Side-chain replacements in a minibinder against a SixA phosphatase family protein

The target, a SixA phosphatase family protein from Mucilaginibacter: MKILVLIRHAQAENNLEETTDFNRPLTTSGKSDAAKMAGQLKKAGTVPQVMISSLALRALTTANIFSNTLNLQEPQTDKRIYEAEVEALLAVINSVDNQNQVAALVAHNSGISDLLYYLTGKMTTMPTCAFAIISFETEHWNEVSIGTGKLLQYSFP

The starting binder, 92 residues long: GKVVIDDFEEIVDGEDLMELFALRMRELASSSKNAKSSRDRTRLLRLQFDFYKLFRRLEEGGEDEETIKEELEKFFKRFDREDKALHRRRRD

The two are predicted to dock like this:
């Protein structure tokens, strides 16, 4: 059995004249939400063995807050995640080392909400800093595919 | 190319369109749950995902009405073909 935690990055500042979308930081509210939601994931007892994030500042900052709260190593990054559609996100998931039974992915809408539907058939949007815990009855991450996931928990700030 | 389906000609607002989407989504979900082969189930799940993506585009807005109608007509023709093919391949 494999468990995937999908996390949408926390609330970020709007584009400022001197910042790119890639470098938009989290708001004060967003940092607070990330800490709160990381605490909820810890309380749920679903502790990721690997945290994988997009390189965008808002996603990586969210991932760092979760990892610190859960006492994990620093997040891994994958450039394919930034503004990814389902196919790219699935490729990242399929590449997770099989020694990891629990993995987390910090990503962006609309791809992460589409992925939730793709894996589970549940039509639910992912607001900022929401997380979804999904189980798969597979022994290998490369077997994660359309309709193979069961949504165990969905939480948002 | 305009292919007119009676249900679409009677739709005058977004509420009727959303109701039609809900009906077709339930039909497609039922077909995928009842598929007797893994290949048929996977094909129907992909059709279900394609329908979800079209629904998300319509929900987000920003596309013109004629484009949306054309996409819907194409999708429902594809759905009808897949549903008929599935019923023909059922043994029993």
């Amino acid at each position: 059995m494999k468990i995937l935690v999908l996390i949408r990055h926390a609330q970020a500042e709007n584009n400022l004249e001197e910042t790119t979308d890639f470098n938009r930081p989290l708001t004060t509210s967003g940092k607070s939400d990330a800490a709160k939601m990381a605490g909820q994931l810890k309380k749920a007892g679903t502790v990721p063995q690997v945290m994988i994030s997009s390189l965008a500042l808002r996603a990586l900052t969210t991932a760092n807050i979760f990892s610190n709260t859960l006492n994990l190593q620093e997040p891994q990054t994958d450039k394919r995640i930034y503004e990814a559609e389902v196919e790219a996100l699935l490729a990242v998931i399929n590449s997770v080392d099989n020694q990891n039974q629990v993995a987390a992915l910090v990503a962006h809408n609309s791809g992460i909400s589409d992925l939730l539907y793709y894996l589970t058939g549940k039509m639910t949007t992912m607001p900022t800093c929401a997380f979804a815990i999904i189980s798969f009855e597979t022994e290998h991450w490369n077997e994660v595919s359309i309709g193979t996931g069961k949504l165990l928990q969905y939480s948002f700030p | 190319g305009k292919v007119v389906i009676d249900d679409f000609e009677e739709i005058v607002d977004g509420e009727d369109l959303m109701e039609l989407f809900a009906l077709r989504m339930r039909e497609l979900a039922s077909s995928s749950k009842n598929a007797k082969s893994s290949r048929d189930r996977t094909r129907l799940l992909r059709l279900q995902f394609d329908f979800y993506k079209l629904f998300r585009r319509l929900e987000e807005g920003g596309e013109d009405e004629e484009t949306i109608k054309e996409e819907l007509e194409k999708f429902f023709k594809r759905f009808d073909r897949e549903d008929k093919a599935l019923h023909r391949r059922r043994r029993d």

The target site combines helical residues, including Val86, Ser110, Asp114, Tyr117 and Tyr118, with loop residues, including Gly121, Met123, Thr124, Thr125, Ile146 and Gly147. The binder meets it with its second helix. Binder Leu45 rests on Ile146, Phe49 on Val86, Asp114 and Tyr118, and Phe55 on Met123. Binder Gln48 hydrogen-bonds to Tyr117 and Tyr52 to Asp114, which also forms salt bridges with Lys53 and Arg56.

All structures and outcomes here are computed, and none has been measured. Replacements are always in the binder, and each design is made from and compared with the best so far, called the template.

What does Arg46Val + Arg56Val do to the starting binder? The pair is predicted to be tolerated, and the template is unchanged. Arg46 only grazes target Tyr118 and Ile146, so it has little to lose. Val56 gives up the salt bridge to target Asp114, suggesting that this charge pair is dispensable here, perhaps because Lys53 offers another.

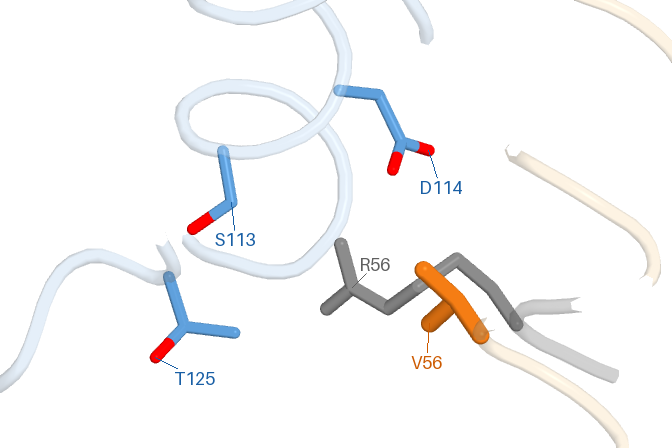
Arg56Val near target Ser113, Asp114 and Thr125, with the old side chain gray, the new one orange and target residues blue. Throughout, dashed lines are the polar contacts of just the one model drawn; some don't hold up in repeat predictions, and the text doesn't count them.

How does Arg41Ser + Arg46Trp + Gln48Met fare? It is predicted to be severely damaging. No reliable binding arrangement emerges. Both arginines lie at the interface margin, while Gln48 hydrogen-bonds to target Tyr117, which methionine cannot readily do. That loss or the bulk of tryptophan may matter, but the effects cannot be separated.

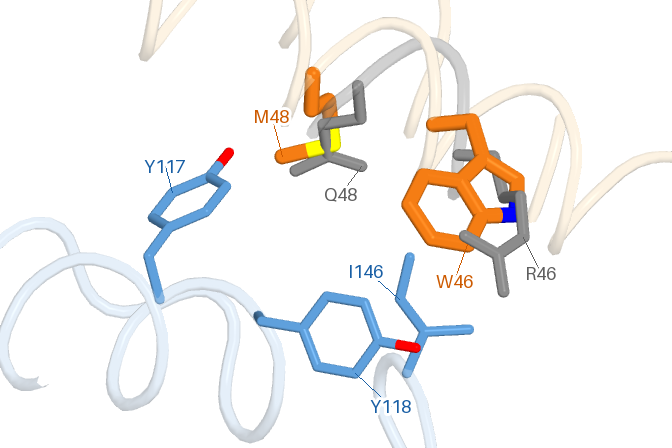
Arg46Trp and Gln48Met, overlaid on the template's pose, with target Tyr117, Tyr118 and Ile146.

What follows from Arg24Gln + Arg41Lys + Arg46Glu? The design is level with the template in silico and is not adopted. Position 24, in the first helix, makes no lasting contact either way. Lys41 loses a faint touch on target Gly147, and Glu46 still brushes Ile146. Position 46 evidently needs no positive charge.

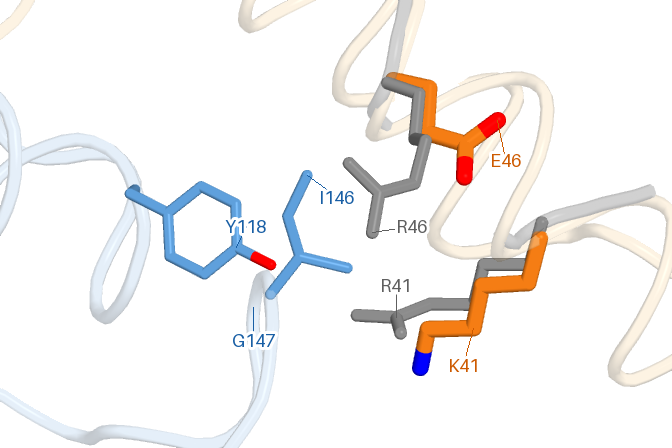
Arg46Glu and Arg41Lys beside target Tyr118, Ile146 and Gly147.

What is the effect of Leu45Ile + Phe49Leu? The pair is predicted to destabilize the complex greatly. The model cannot place the binder with confidence. Both positions stay hydrophobic, but shape probably matters too: leucine lacks the flat ring that covers target Val86 and Tyr118, and isoleucine branches closer to the backbone than the leucine that meets Ile146.

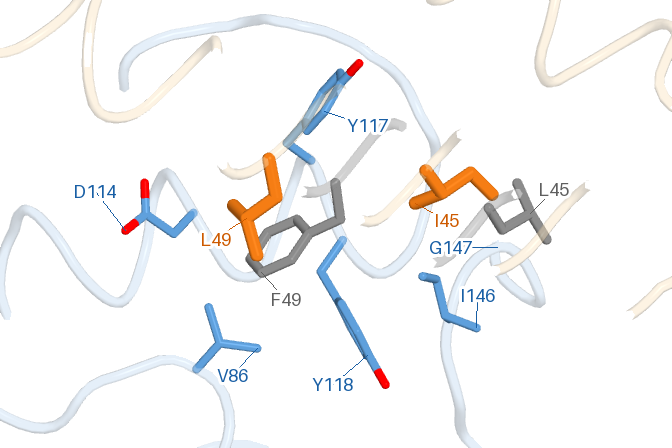
Phe49Leu and Leu45Ile among target Val86, Asp114, Tyr117, Tyr118, Ile146 and Gly147.

How does Arg46His + Tyr52Met compare? It underperforms by a wide margin in silico. Its placement is uncertain. Tyr52 lays its ring against target Tyr117 and Met123 and hydrogen-bonds to Asp114, and methionine offers neither ring nor hydroxyl. Since position 46 has accepted other residues, Tyr52Met is the likelier cause.

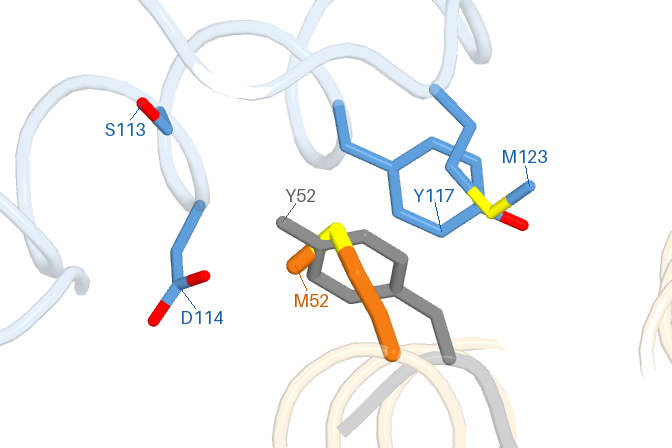
Tyr52Met with target Ser113, Asp114, Tyr117 and Met123.

What happens with Gly14Thr + Ala29Arg + Glu59Lys? The combination is predicted to be advantageous and becomes the template. Arg29 reaches from the first helix to graze target Tyr117 and Gly121, which alanine does not. Positions 14 and 59 have no persistent contacts before or after, though threonine may steady the first helix relative to glycine. Binder Arg56 gains a hydrogen bond to target Ser110 and packs against it and Asp114, while Gln48 loses its bond to Tyr117. No single replacement can be credited.

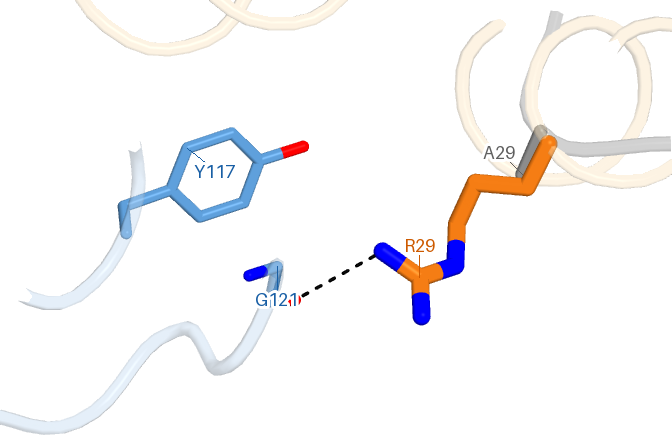
Ala29Arg near target Tyr117 and Gly121.

Where does Thr42Val + His87Lys leave the design? It is predicted to be tolerated, with no gain, so the template stays. Valine resembles threonine in shape and brushes target Ile146 just as lightly. Position 87, in the third helix, has no regular contact with either side chain.

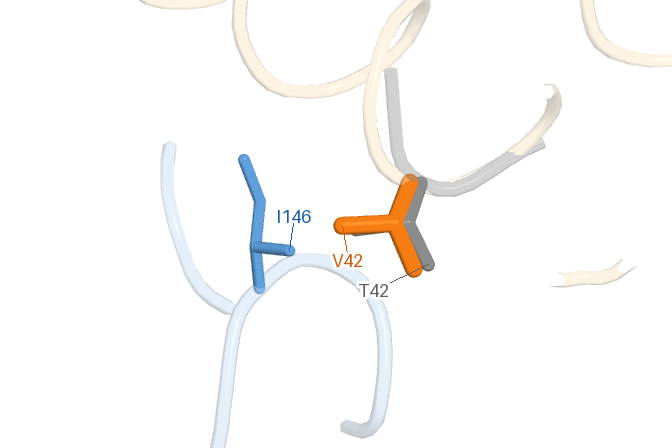
Thr42Val next to target Ile146.

What comes of Met25Ile + Arg46Asn + Tyr52Phe? This design underperforms in silico. The binder adopts a different pose, and positions 25 and 46 lose their faint contacts. Phe52 lies against target Tyr117 and Tyr118, without the hydrogen bond to Asp114 or the packing on Met123. The tyrosine hydroxyl may help fix the binder's position, although the other replacements could contribute.

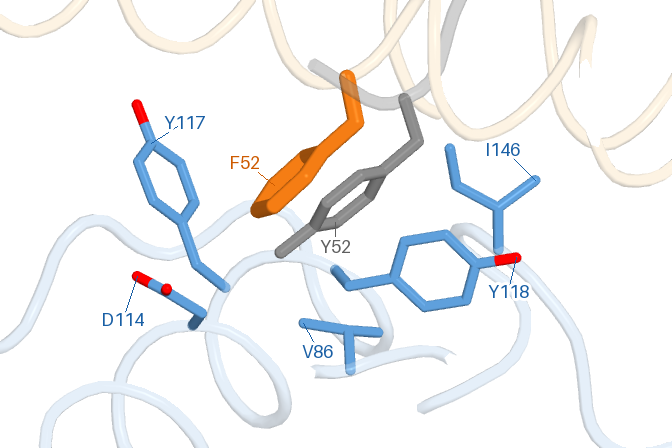
Tyr52Phe, with the old binder overlaid on the new pose, among target Val86, Asp114, Tyr117, Tyr118 and Ile146.

How does the complex respond to Arg46Glu + Tyr52Trp? Heavy damage is predicted. No dependable pose is found. Glu46 was tolerated earlier, which points to Trp52. Its ring system is larger and cannot present a hydroxyl to target Asp114. Like methionine and phenylalanine, it seems unable to reproduce tyrosine's mix of fit and hydrogen bonding.

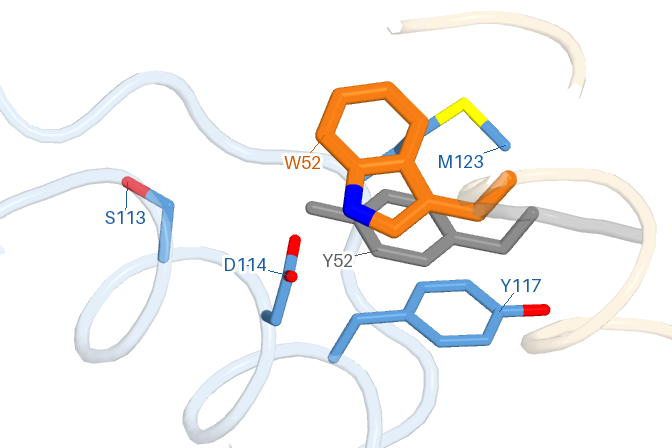
Tyr52Trp, overlaid on the template's pose, with target Ser113, Asp114, Tyr117 and Met123.

What does Leu45Tyr + Arg46Glu yield? It is predicted to destabilize the complex. Tyr45 keeps target Ile146 and adds Gly147, while Glu46 retains only a light touch on Ile146. Binder Met25 gains packing on Tyr117 and Met123, and Arg29 on Gly121. These added contacts do not explain the decline, but Glu46's earlier neutrality suggests that tyrosine suits position 45 poorly.

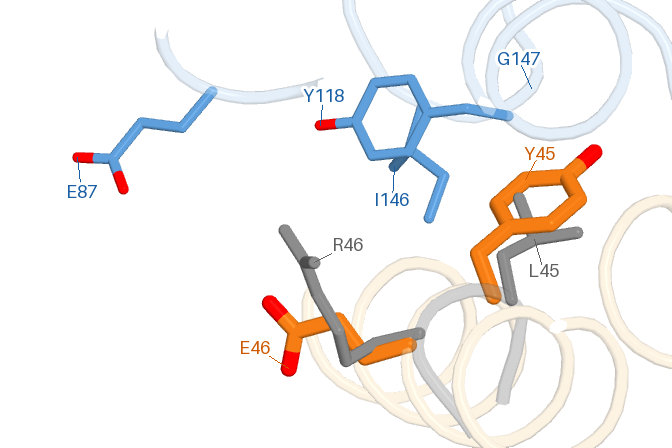
Leu45Tyr and Arg46Glu with target Glu87, Tyr118, Ile146 and Gly147.

How does Ser38Lys + Gln48Ala + Phe55Trp perform? It outperforms the template in silico and takes its place. Position 38 remains clear of the target. Gln48 has already lost its hydrogen bond, and alanine skims target Tyr117 just as it does. Trp55 keeps the packing on Met123, and its broader ring plausibly covers that flexible, nonpolar side chain better. Binder Met25 also settles onto Tyr117 and Met123, and Arg29 onto Gly121, but the previous design gained those contacts too. The benefit belongs to the trio as a whole.

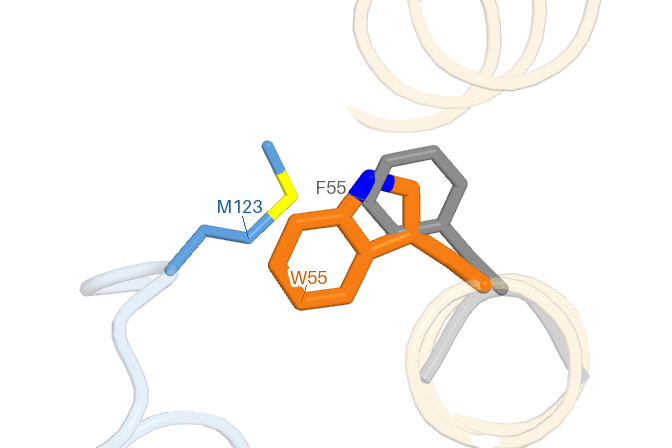
Phe55Trp against target Met123.

What is the result of Leu45Tyr + Phe49Ile? The pair is predicted to be highly damaging. Tyr45 adds packing on target Gly147 and a hydrogen bond to the Tyr118 backbone. Ile49 keeps Tyr117 and Tyr118 but exchanges Val86 and Asp114 for Ile146. Despite new contacts with target Ser113 and Thr124, binder Tyr52 loses its hydrogen bond to Asp114, and binder Glu60 loses one to Ser110. The new interactions apparently cannot repay this disturbance along the helix.

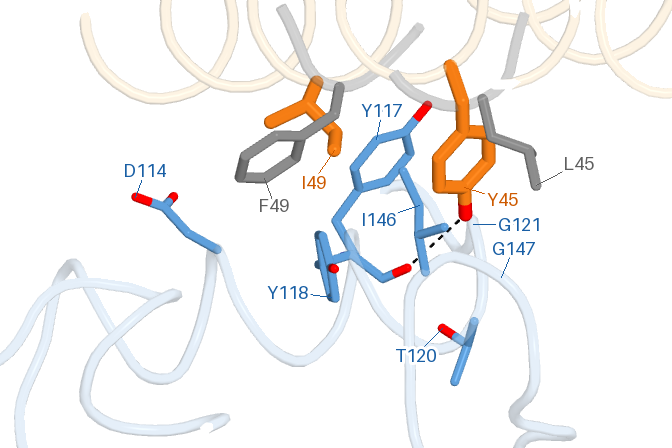
Phe49Ile and Leu45Tyr with target Asp114, Tyr117, Tyr118, Thr120, Gly121, Ile146 and Gly147.

What about Arg29Leu + Thr42Ala + Glu60Arg? In silico it falls far below the template. The binder has no convincing placement. Leucine is shorter than the arginine that lies across target Tyr117 and Gly121, and Arg60 removes the carboxylate that accepts a hydrogen bond from Ser110. Either seems more consequential than trimming Thr42, which scarcely meets Ile146.

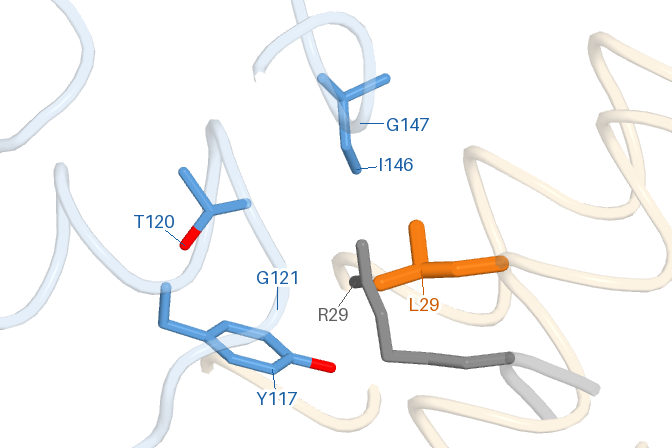
Arg29Leu with target Tyr117, Thr120, Gly121, Ile146 and Gly147.

What difference does Met25Ala + Arg46Glu make? The pair is predicted to stabilize the complex and becomes the template. Ala25 only brushes target Tyr117 and Met123, where methionine packs, and Glu46 just touches Ile146. Meanwhile binder Tyr52 gains a hydrogen bond to the target Thr124 backbone, and Arg56 packs on Thr125. A smaller residue at 25 may let the binder sit closer to this loop. Glu46's earlier neutrality favors that reading, though it was seen on another template.

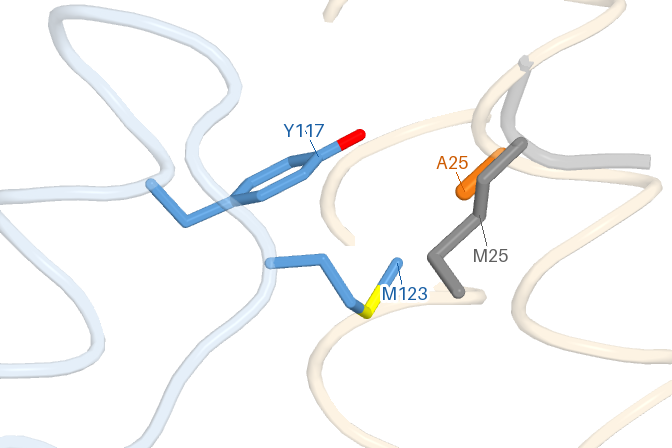
Met25Ala beside target Tyr117 and Met123.

How does Leu45Tyr + Ala48Phe + Arg56Ser turn out? It is predicted to destabilize the complex severely. No trustworthy pose results. Tyr45 has accompanied losses before, Phe48 may crowd target Tyr117, and serine gives up Arg56's salt bridge to Asp114 and its packing on Ser110 and Thr125. Arg56 was dispensable at the start but makes more contacts now, so any of the three could contribute.

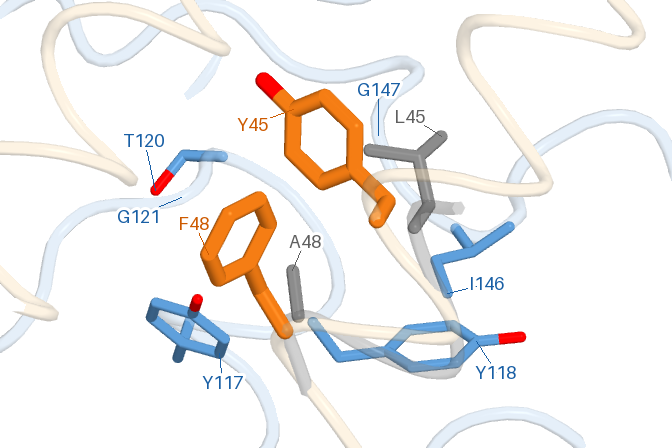
Leu45Tyr and Ala48Phe with target Tyr117, Tyr118, Thr120, Gly121, Ile146 and Gly147.

What does Ala25Val + Phe49Met + Glu60Asp bring? It underperforms badly in silico. Asp60 keeps the hydrogen bond to target Ser110, and Val25 restores packing on Tyr117 and Met123. However, Met49 loses Val86, as isoleucine did, and the contacts of binder Tyr52 with Thr124 and Arg56 with Thr125 disappear. Both the missing ring at 49 and the added bulk at 25 are plausible causes.

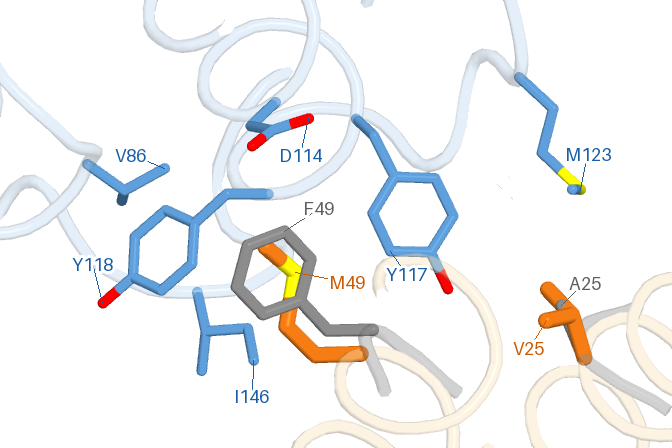
Phe49Met and Ala25Val among target Val86, Asp114, Tyr117, Tyr118, Met123 and Ile146.

The best design overall carries Gly14Thr + Met25Ala + Ala29Arg + Ser38Lys + Arg46Glu + Gln48Ala + Phe55Trp + Glu59Lys. It far outperforms the starting binder in silico, with a confidently modelled interface.

Its sequence: GKVVIDDFEEIVDTEDLMELFALRARELRSSSKNAKSKRDRTRLLELAFDFYKLWRRLKEGGEDEETIKEELEKFFKRFDREDKALHRRRRD

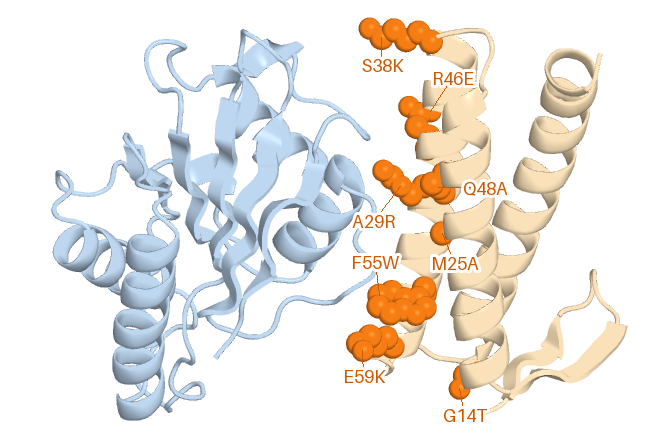
The final complex, with the target pale blue, the binder pale orange and side chains that differ from the start as orange spheres.

For this target, the predictions favor three anchors on the binder's second helix: Leu45 against target Ile146, Phe49 across Val86, Asp114, Tyr117 and Tyr118, and Tyr52 packed on Tyr117 and Met123 while hydrogen-bonding to Asp114 and the backbones of Ser113 and Thr124. Every design that alters one of these anchors fares worse, though always with other replacements present.

Around them, the predictions favor a broad aromatic at binder position 55, covering target Met123 to Thr125, and long polar side chains at the edges. Binder Arg29 lies on Tyr117 and Gly121 and bonds to the Thr120 backbone, Arg41 bonds to the Gly147 backbone, Arg56 pairs with Asp114, Lys59 rests on Thr125, and Glu60 bonds to Ser110. Alanine appears to suit positions 25 and 48, while 46 accepts either charge. The computed results argue against a nonaromatic residue at 49, anything lacking tyrosine's ring and hydroxyl at 52, and added bulk at 45 or 48, even where a larger side chain makes more contacts.